# Side-chain recognition between a minibinder and a staphylococcal LysR family protein

The target is a LysR family transcriptional regulator substrate-binding protein from Staphylococcus.

Target sequence: MNSGFLNIGITPTLAFHILHKILPKFMNVFPNIKINLVEGTSQDIENQVLEGKVDLCLNTLPLLNRNIQYTQIYTEPIYLVVPPQHHLYKRIQQNEVNSTEIMSLISHDHFIILKDRYGLKQIINKALETYDIYPNVILETSNVDNAHRLAISAGVLTFIPSSSIEHNSDAIYVELNQSFTNTVVIGYKDTKNLTKVCDEFISLTLKQFN

Starting minibinder: MNKESIINLLAAIVIQYNPDADKEEVTDMLREAVKSSDSDSRKLVEEFLEEQFPDNEDIREKMKEALMAFIELLKK

Computed backbone of the complex, before any changes:
Amino acid sequence: MNSGFLNIGITPTLAFHILHKILPKFMNVFPNIKINLVEGTSQDIENQVLEGKVDLCLNTLPLLNRNIQYTQIYTEPIYLVVPPQHHLYKRIQQNEVNSTEIMSLISHDHFIILKDRYGLKQIINKALETYDIYPNVILETSNVDNAHRLAISAGVLTFIPSSSIEHNSDAIYVELNQSFTNTVVIGYKDTKNLTKVCDEFISLTLKQFN
Amino acid sequence: MNKESIINLLAAIVIQYNPDADKEEVTDMLREAVKSSDSDSRKLVEEFLEEQFPDNEDIREKMKEALMAFIELLKK
């Protein structure tokens, strides 16, 4: 593959967490492919795929548009983040409550949560419904890593995928039921119109994560 | 993507996580890191990230991994 173009839409969080694991390797293997990146919300980059402005998007499930097809890259667990200032912190630290009990004790607690324009927020909403949590949302953010840092600072709850865990944090991370996952995908308009460049990008990405 | 497009991408990522960061300062640091030896590049990036994210070691380590992967690409 000697030349061509590849336009990719990506969310800011995925650009931070995974792009460096994919793009440098792709560019080493295919140095003559011209790559353009467009950052946006899950909704924005899906719209650009449908409009033909980007060839592929890196996104999370569920996709907000039903007309976008996808290839799954990987799945990761989701965690409740419990900061040191939270009233359950010491009880969790001392193993006085299990994860099921924790979910029942936070029904009307305060949260900082991701905005609705992201697929991950739809999984969080399903978790809130399943656990009968009616959160007092004090702030919505466009970046789950920002939600994480702000929630710890404010002493309130949030949800993050495992890739956002901070190993040097004093927060407690409580894994949600395995039915709630953050699933990262490559989205595209139509499998039968994928270019060879797109197929090579998808193939290399799958190899990186599998 | 050419060298400047990659540098602008990396600067945008830094600014997403520190909105107070100066874009020209970030891009200048990245251009210098690309010109430097591998050990000097790592040190330059580490010192810059300590300045930009003094209170978050986890973000510094993740950002360093991201920046160094692209810096190594650009040296080729």

All structures and outcomes described here are computed, and none has been measured in a binding experiment.

## Step 1. Asp58Tyr/Met63Phe/Leu73Val

These substitutions in the binder's helix 4 are predicted to boost binding, and the variant becomes the current lead. Asp58 hydrogen-bonds to the backbone of target His167 and Asn168, but lies close to the like charge of Glu166. Tyr58 plausibly relieves that repulsion, keeping the packing against Glu166 and bonding instead to the Ile165 backbone. Phe63 inherits methionine's contact with target Phe16, and Val73, like leucine, rests on target Pro24 and Met27. The individual contributions cannot be separated.

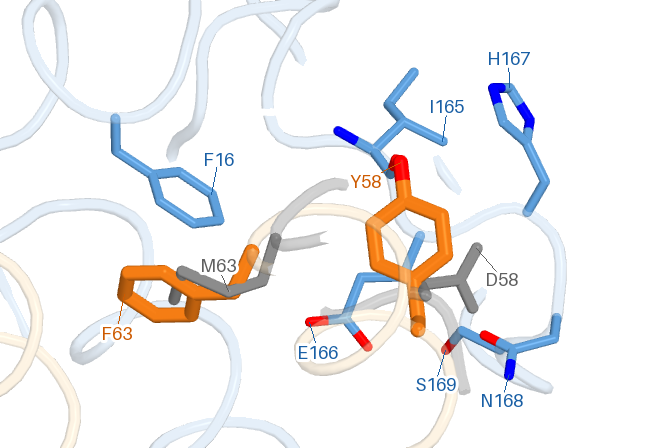
Asp58Tyr and Met63Phe near target Phe16 and Ile165 to Ser169, with old side chains gray, new ones orange and target residues blue. Only one of the repeated predictions is pictured each time, with dashes for its possible hydrogen bonds; only those that persist from model to model count as bonds in the text.

## Step 2. Phe63Trp/Phe70Tyr

The predicted effect of this helix 4 pair is negative, and the lead stands. Trp63 still meets target Phe16. Tyr70 keeps phenylalanine's contacts with target Leu19, His20, Leu23 and Pro24, adding a hydrogen bond to the His20 backbone. The contacts do not explain the setback, though a bulkier ring or a hydroxyl in largely nonpolar surroundings could carry a cost.

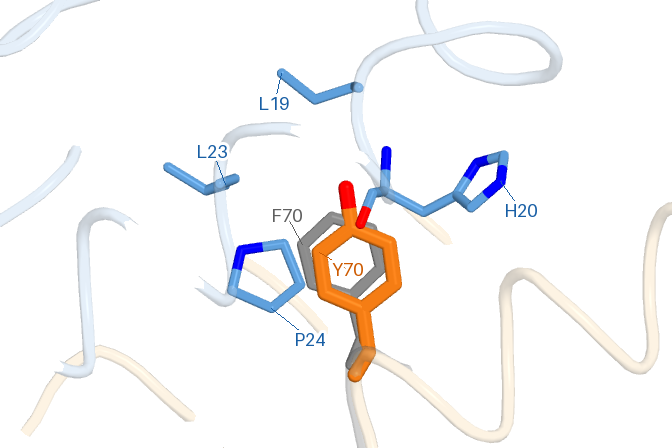
Phe70Tyr beside target Leu19, His20, Leu23 and Pro24.

## Step 3. Lys35Ala/Asn56Asp

Both substitutions together are predicted to be tolerated, with no clear gain, so neither is kept. Binder position 35, in helix 2, has no stable target contact either way. In a binder loop, Asn56 only grazes target Arg149 and Glu166. Asp56 forms a salt bridge with the arginine but also approaches the glutamate, so attraction and repulsion may cancel.

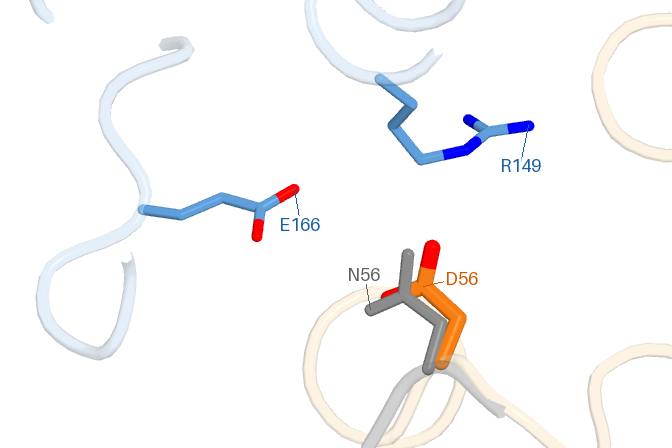
Asn56Asp with target Arg149 and Glu166.

## Step 4. Leu9Ile/Tyr58Leu

This variant is a poorer predicted binder than the current lead and is set aside. In helix 1, Ile9 touches the same target strand residues as leucine, Leu37 and Glu39. Leu58 stays against target Glu166 but, lacking a hydroxyl, loses the bond to the Ile165 backbone. That loss may matter, although binder Lys62 gains a bond to the target's Ser163 backbone and the branching of isoleucine could also contribute.

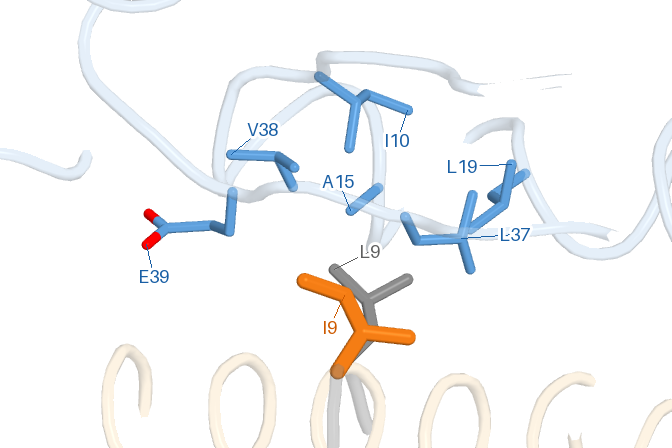
Leu9Ile facing target Ile10, Ala15, Leu19, Leu37 and Glu39.

## Step 5. Ala66Tyr/Lys76Glu

The calculation strongly disfavors this pair, and it is dropped. In helix 4, Ala66 touches only target His20, whereas tyrosine also reaches Ala15 and Phe16. At the binder's C-terminus, Glu76 gives up lysine's hydrogen bond to target Asn28. Either that loss or a poorly accommodated tyrosine hydroxyl might outweigh the broader packing.

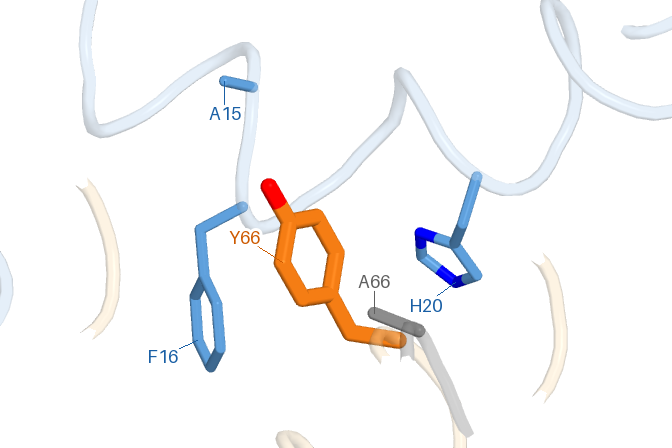
Ala66Tyr against target Ala15, Phe16 and His20.

## Step 6. Met1Val/Gln16Leu/Tyr17Ser

The combination is predicted to be severely damaging and is not retained. The model cannot place this binder reliably, so only the old contacts offer clues. The N-terminal Met1 has no lasting partner. In helix 1, Gln16 lies against target Pro12, while Tyr17 packs against target Phe16, Asn143 and Asp145 and hydrogen-bonds to the latter two. Serine is too short to span that site, making it a plausible but unproven cause.

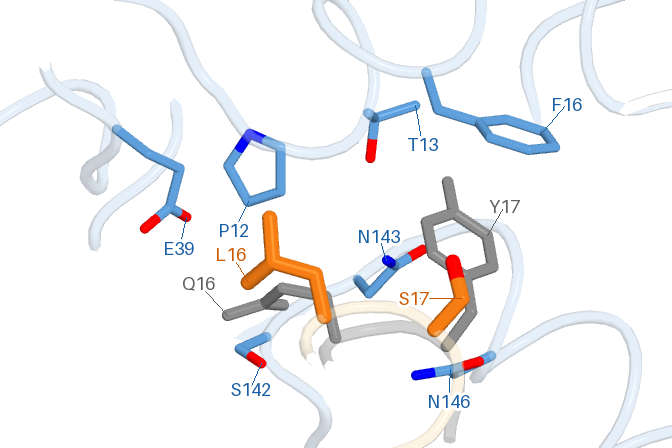
Tyr17Ser and Gln16Leu, laid onto the earlier design's pose, near target Pro12, Phe16, Asn143 and Asn146.

## Step 7. Phe63Leu/Val73Leu

These helix 4 substitutions are predicted to diminish binding sharply, leaving the lead unchanged. No dependable pose emerges. In the lead, Phe63 contacts target Phe16, and Val73 contacts target Pro24 and Met27. Leu73 was compatible with a defined pose in the starting design, which casts suspicion on Leu63: it may fit less well than phenylalanine or the more flexible methionine.

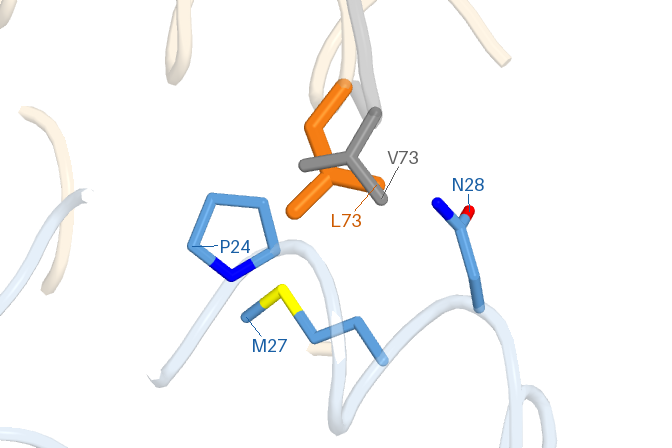
Val73Leu beside target Pro24, Met27 and Asn28.

## Step 8. Gln16Tyr/Ala66Phe

The result is a better predicted binder, which takes over as the current lead. Tyr16 keeps the contact with target Pro12, adds packing against Asn143, and trades a backbone-mediated bond to Asn146 for a bond to the Ser142 backbone. Phe66 extends from target His20 to Ala15 and Phe16, and binder Lys62 gains a hydrogen bond to target His17.

Tyr66 reached the same residues in step 5. The contrast could reflect the absent hydroxyl, the retained Lys76 or the benefit of Tyr16.

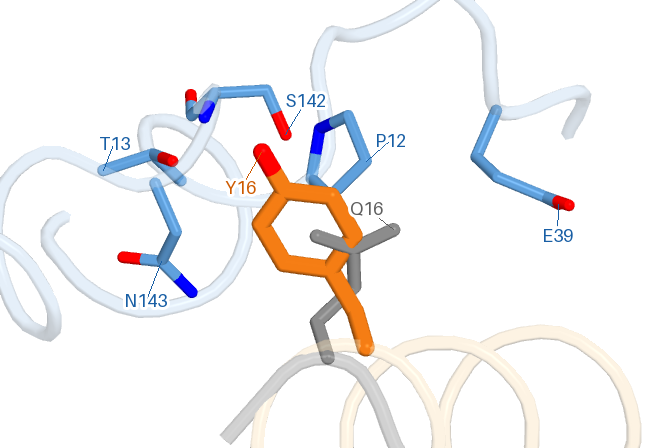
Gln16Tyr near target Pro12, Ser142 and Asn143.

## Step 9. Phe70Arg/Leu74Gln

Here the predicted effect is strongly negative, and both helix 4 substitutions are discarded. The binder's position becomes uncertain. Leu74 only brushes target Met27, but Phe70 covers the patch formed by target Leu19, His20, Leu23 and Pro24. Replacing that ring with a charged side chain on a mostly hydrophobic surface is the likelier problem.

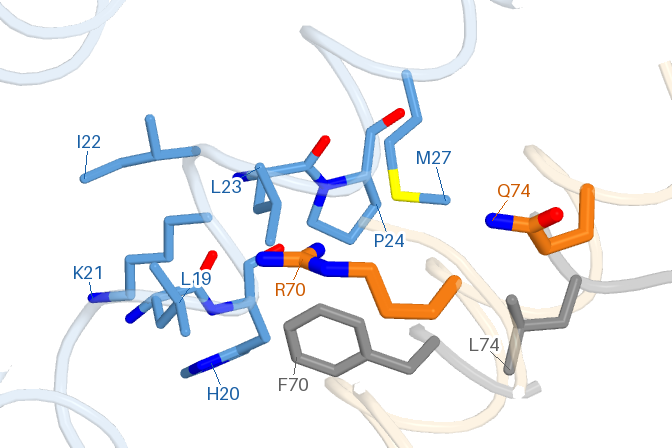
Phe70Arg and Leu74Gln, laid onto the earlier design's pose, alongside target Leu19 to Pro24 and Met27.

## Step 10. Ser5Asn/Leu9Phe

This helix 1 pair is favored by the calculation and is carried forward in a new lead. Asn5 preserves serine's hydrogen bonds to target Asn36 and the Leu37 backbone, and also packs against Asn36. Leu9 contacts only target Leu37 in the preceding lead, whereas Phe9 also reaches Ile10, Ala15, Leu19, Val38 and Glu39. The ring appears to fill a largely nonpolar space between the target's helix and strands, although Asn5 may share the credit.

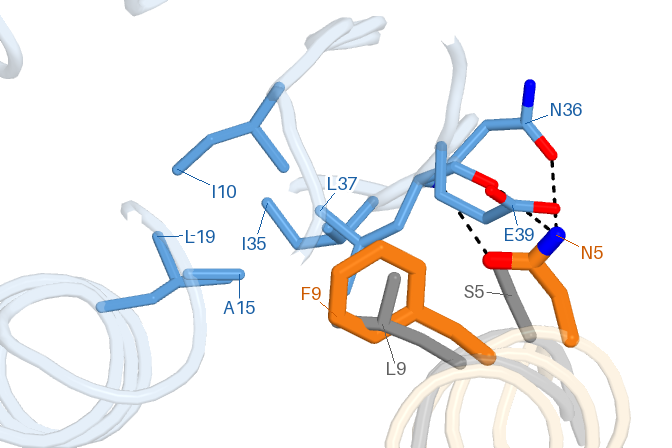
Leu9Phe and Ser5Asn among target Ile10, Ala15, Leu19, Asn36 and Leu37.

## Step 11. Phe9Trp/Phe70Met

A much poorer predicted binder results, and both phenylalanines stay. Trp9 touches the same target residues as Phe9, so its extra bulk brings no new partners. Met70 retains target His20 but loses Leu19, Leu23 and Pro24, and binder Ile6 parts from target Met27. Thinner hydrophobic packing probably contributes, and crowding by tryptophan cannot be excluded.

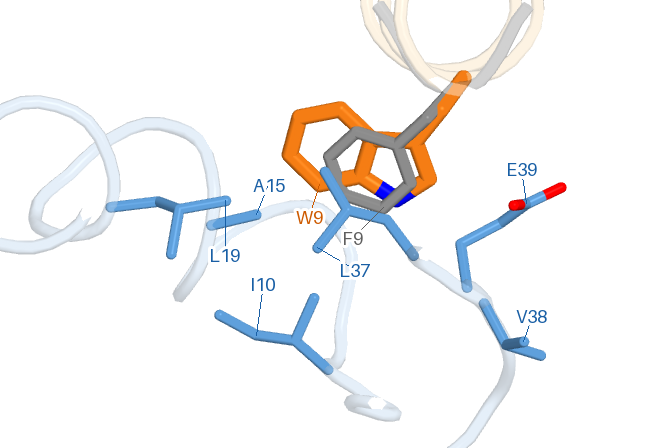
Phe9Trp amid target Ile10, Ala15, Leu19 and Leu37 to Glu39.

## Step 12. Ile6Tyr/Ala12His/Phe66Thr

Binding is predicted to diminish greatly, so none of these is adopted. In helix 1, Tyr6 adds target Leu37 to isoleucine's contact with Met27, and His12 meets target Glu39 as alanine does. Thr66 hydrogen-bonds to target His20 and the Phe16 backbone but gives up packing against Phe16. Binder Asn5 also loses its bond to the target's Leu37 backbone, and Phe9 its contact with target Val38. The larger side chains may unsettle helix 1, while threonine may cover its site too thinly.

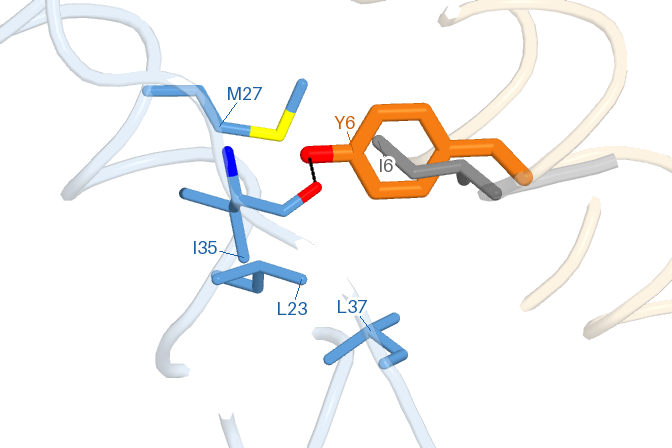
Ile6Tyr near target Leu23, Met27, Ile35 and Leu37.

## Step 13. Phe9Met/Lys62Gln/Leu74Ala

This set is heavily disfavored by the calculation and is left behind. Met9 keeps only target Leu37 from the ring's broad footprint, and binder Asn5 and Ile6 lose contacts too. In helix 4, Gln62 remains against target Phe16 but lacks lysine's bond to His17, while Ala74 loses a marginal contact with target Met27. An underfilled site at position 9 is a reasonable explanation, though not an isolated one.

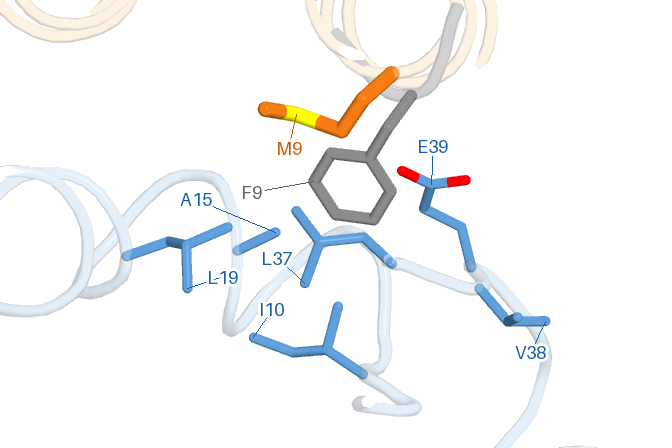
Phe9Met facing target Ile10, Ala15, Leu19 and Leu37 to Glu39.

## Step 14. Asp55Gly/Phe66Leu

The predicted effect is roughly neutral, and the current lead is retained. In the binder loop, Asp55 scarcely reaches target Arg149, whereas the Gly55 backbone hydrogen-bonds to it. Leu66 keeps target His20 but not Phe16. Nearby, binder Lys62 loses its bond to target His17, and binder Ala69 gains contact with target Pro24. Gains and losses may balance, and a ring at position 66 seems dispensable in this context.

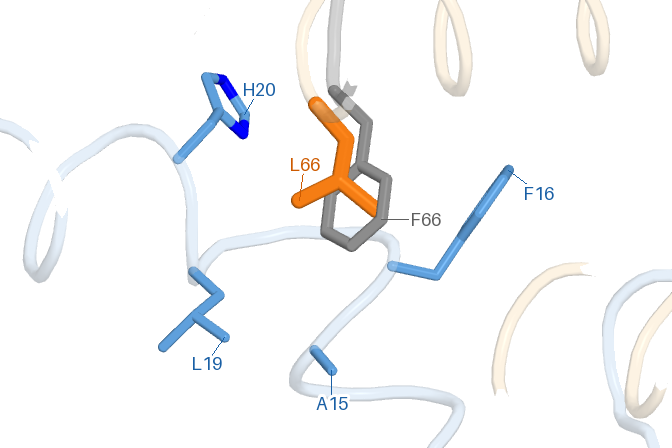
Phe66Leu beside target Ala15, Phe16, Leu19 and His20.

## Step 15. Tyr17Leu/Tyr58Leu/Lys62Phe

These substitutions are predicted to be highly damaging and are not kept. The model finds no convincing arrangement for the complex. In the lead, Tyr17 hydrogen-bonds to target Asp145, Tyr58 to the target's Ile165 backbone, and Lys62 to target His17. None of the nonpolar replacements can make these side-chain bonds. The result echoes steps 4 and 6 without singling out a position.

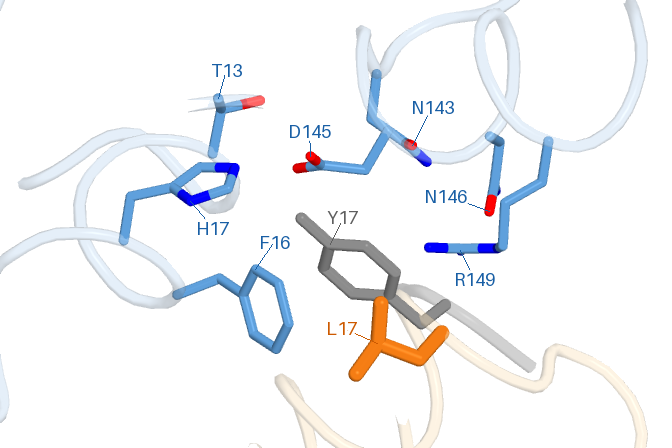
Tyr17Leu near target Phe16, Asn143, Asp145 and Arg149.

## The resulting design

The best design overall is the lead from step 10, carrying Ser5Asn/Leu9Phe/Gln16Tyr/Asp58Tyr/Met63Phe/Ala66Phe/Leu73Val. It is a far better predicted binder than the starting design, and its interface is modelled with confidence.

Final sequence: MNKENIINFLAAIVIYYNPDADKEEVTDMLREAVKSSDSDSRKLVEEFLEEQFPDNEYIREKFKEFLMAFIEVLKK

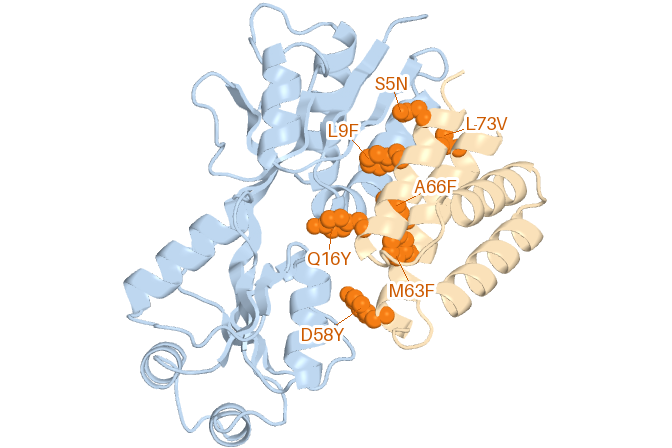
The whole final complex, with the target pale blue, the binder pale orange and side chains that differ from the start shown as orange spheres.

## What the predictions favor against this target

Binder helices 1 and 4 carry the interface. Because the substitutions came in groups, the preferences at single positions remain inferences.

The predictions favor phenylalanine at binder position 9, between the target's helix and strands, and at position 70, over target Leu19 to Pro24. Target Phe16 is surrounded by binder Ile13, Tyr17, Ile59, Lys62, Phe63 and Phe66. Position 66 appears to accept leucine as well, and the smaller Ile6 and Val73 suit target Met27.

Polar sites favor side chains that both pack and hydrogen-bond: binder Tyr16 at target Ser142 and Asn143, Tyr17 at Asp145, Tyr58 at Ile165 and Glu166, Lys62 at His17, and Asn5 at Asn36.

The calculations argue against replacing Phe70, especially with a charged residue, and against stripping the hydrogen-bonding groups from Tyr17, Tyr58 and Lys62. Variants with tryptophan at 9 or 63, methionine at 9, leucine at 63, or tyrosine or threonine at 66 all fare worse. Acidic side chains near target Glu166 show no predicted advantage, and extra bulk or an added hydrogen bond does not by itself ensure a better design.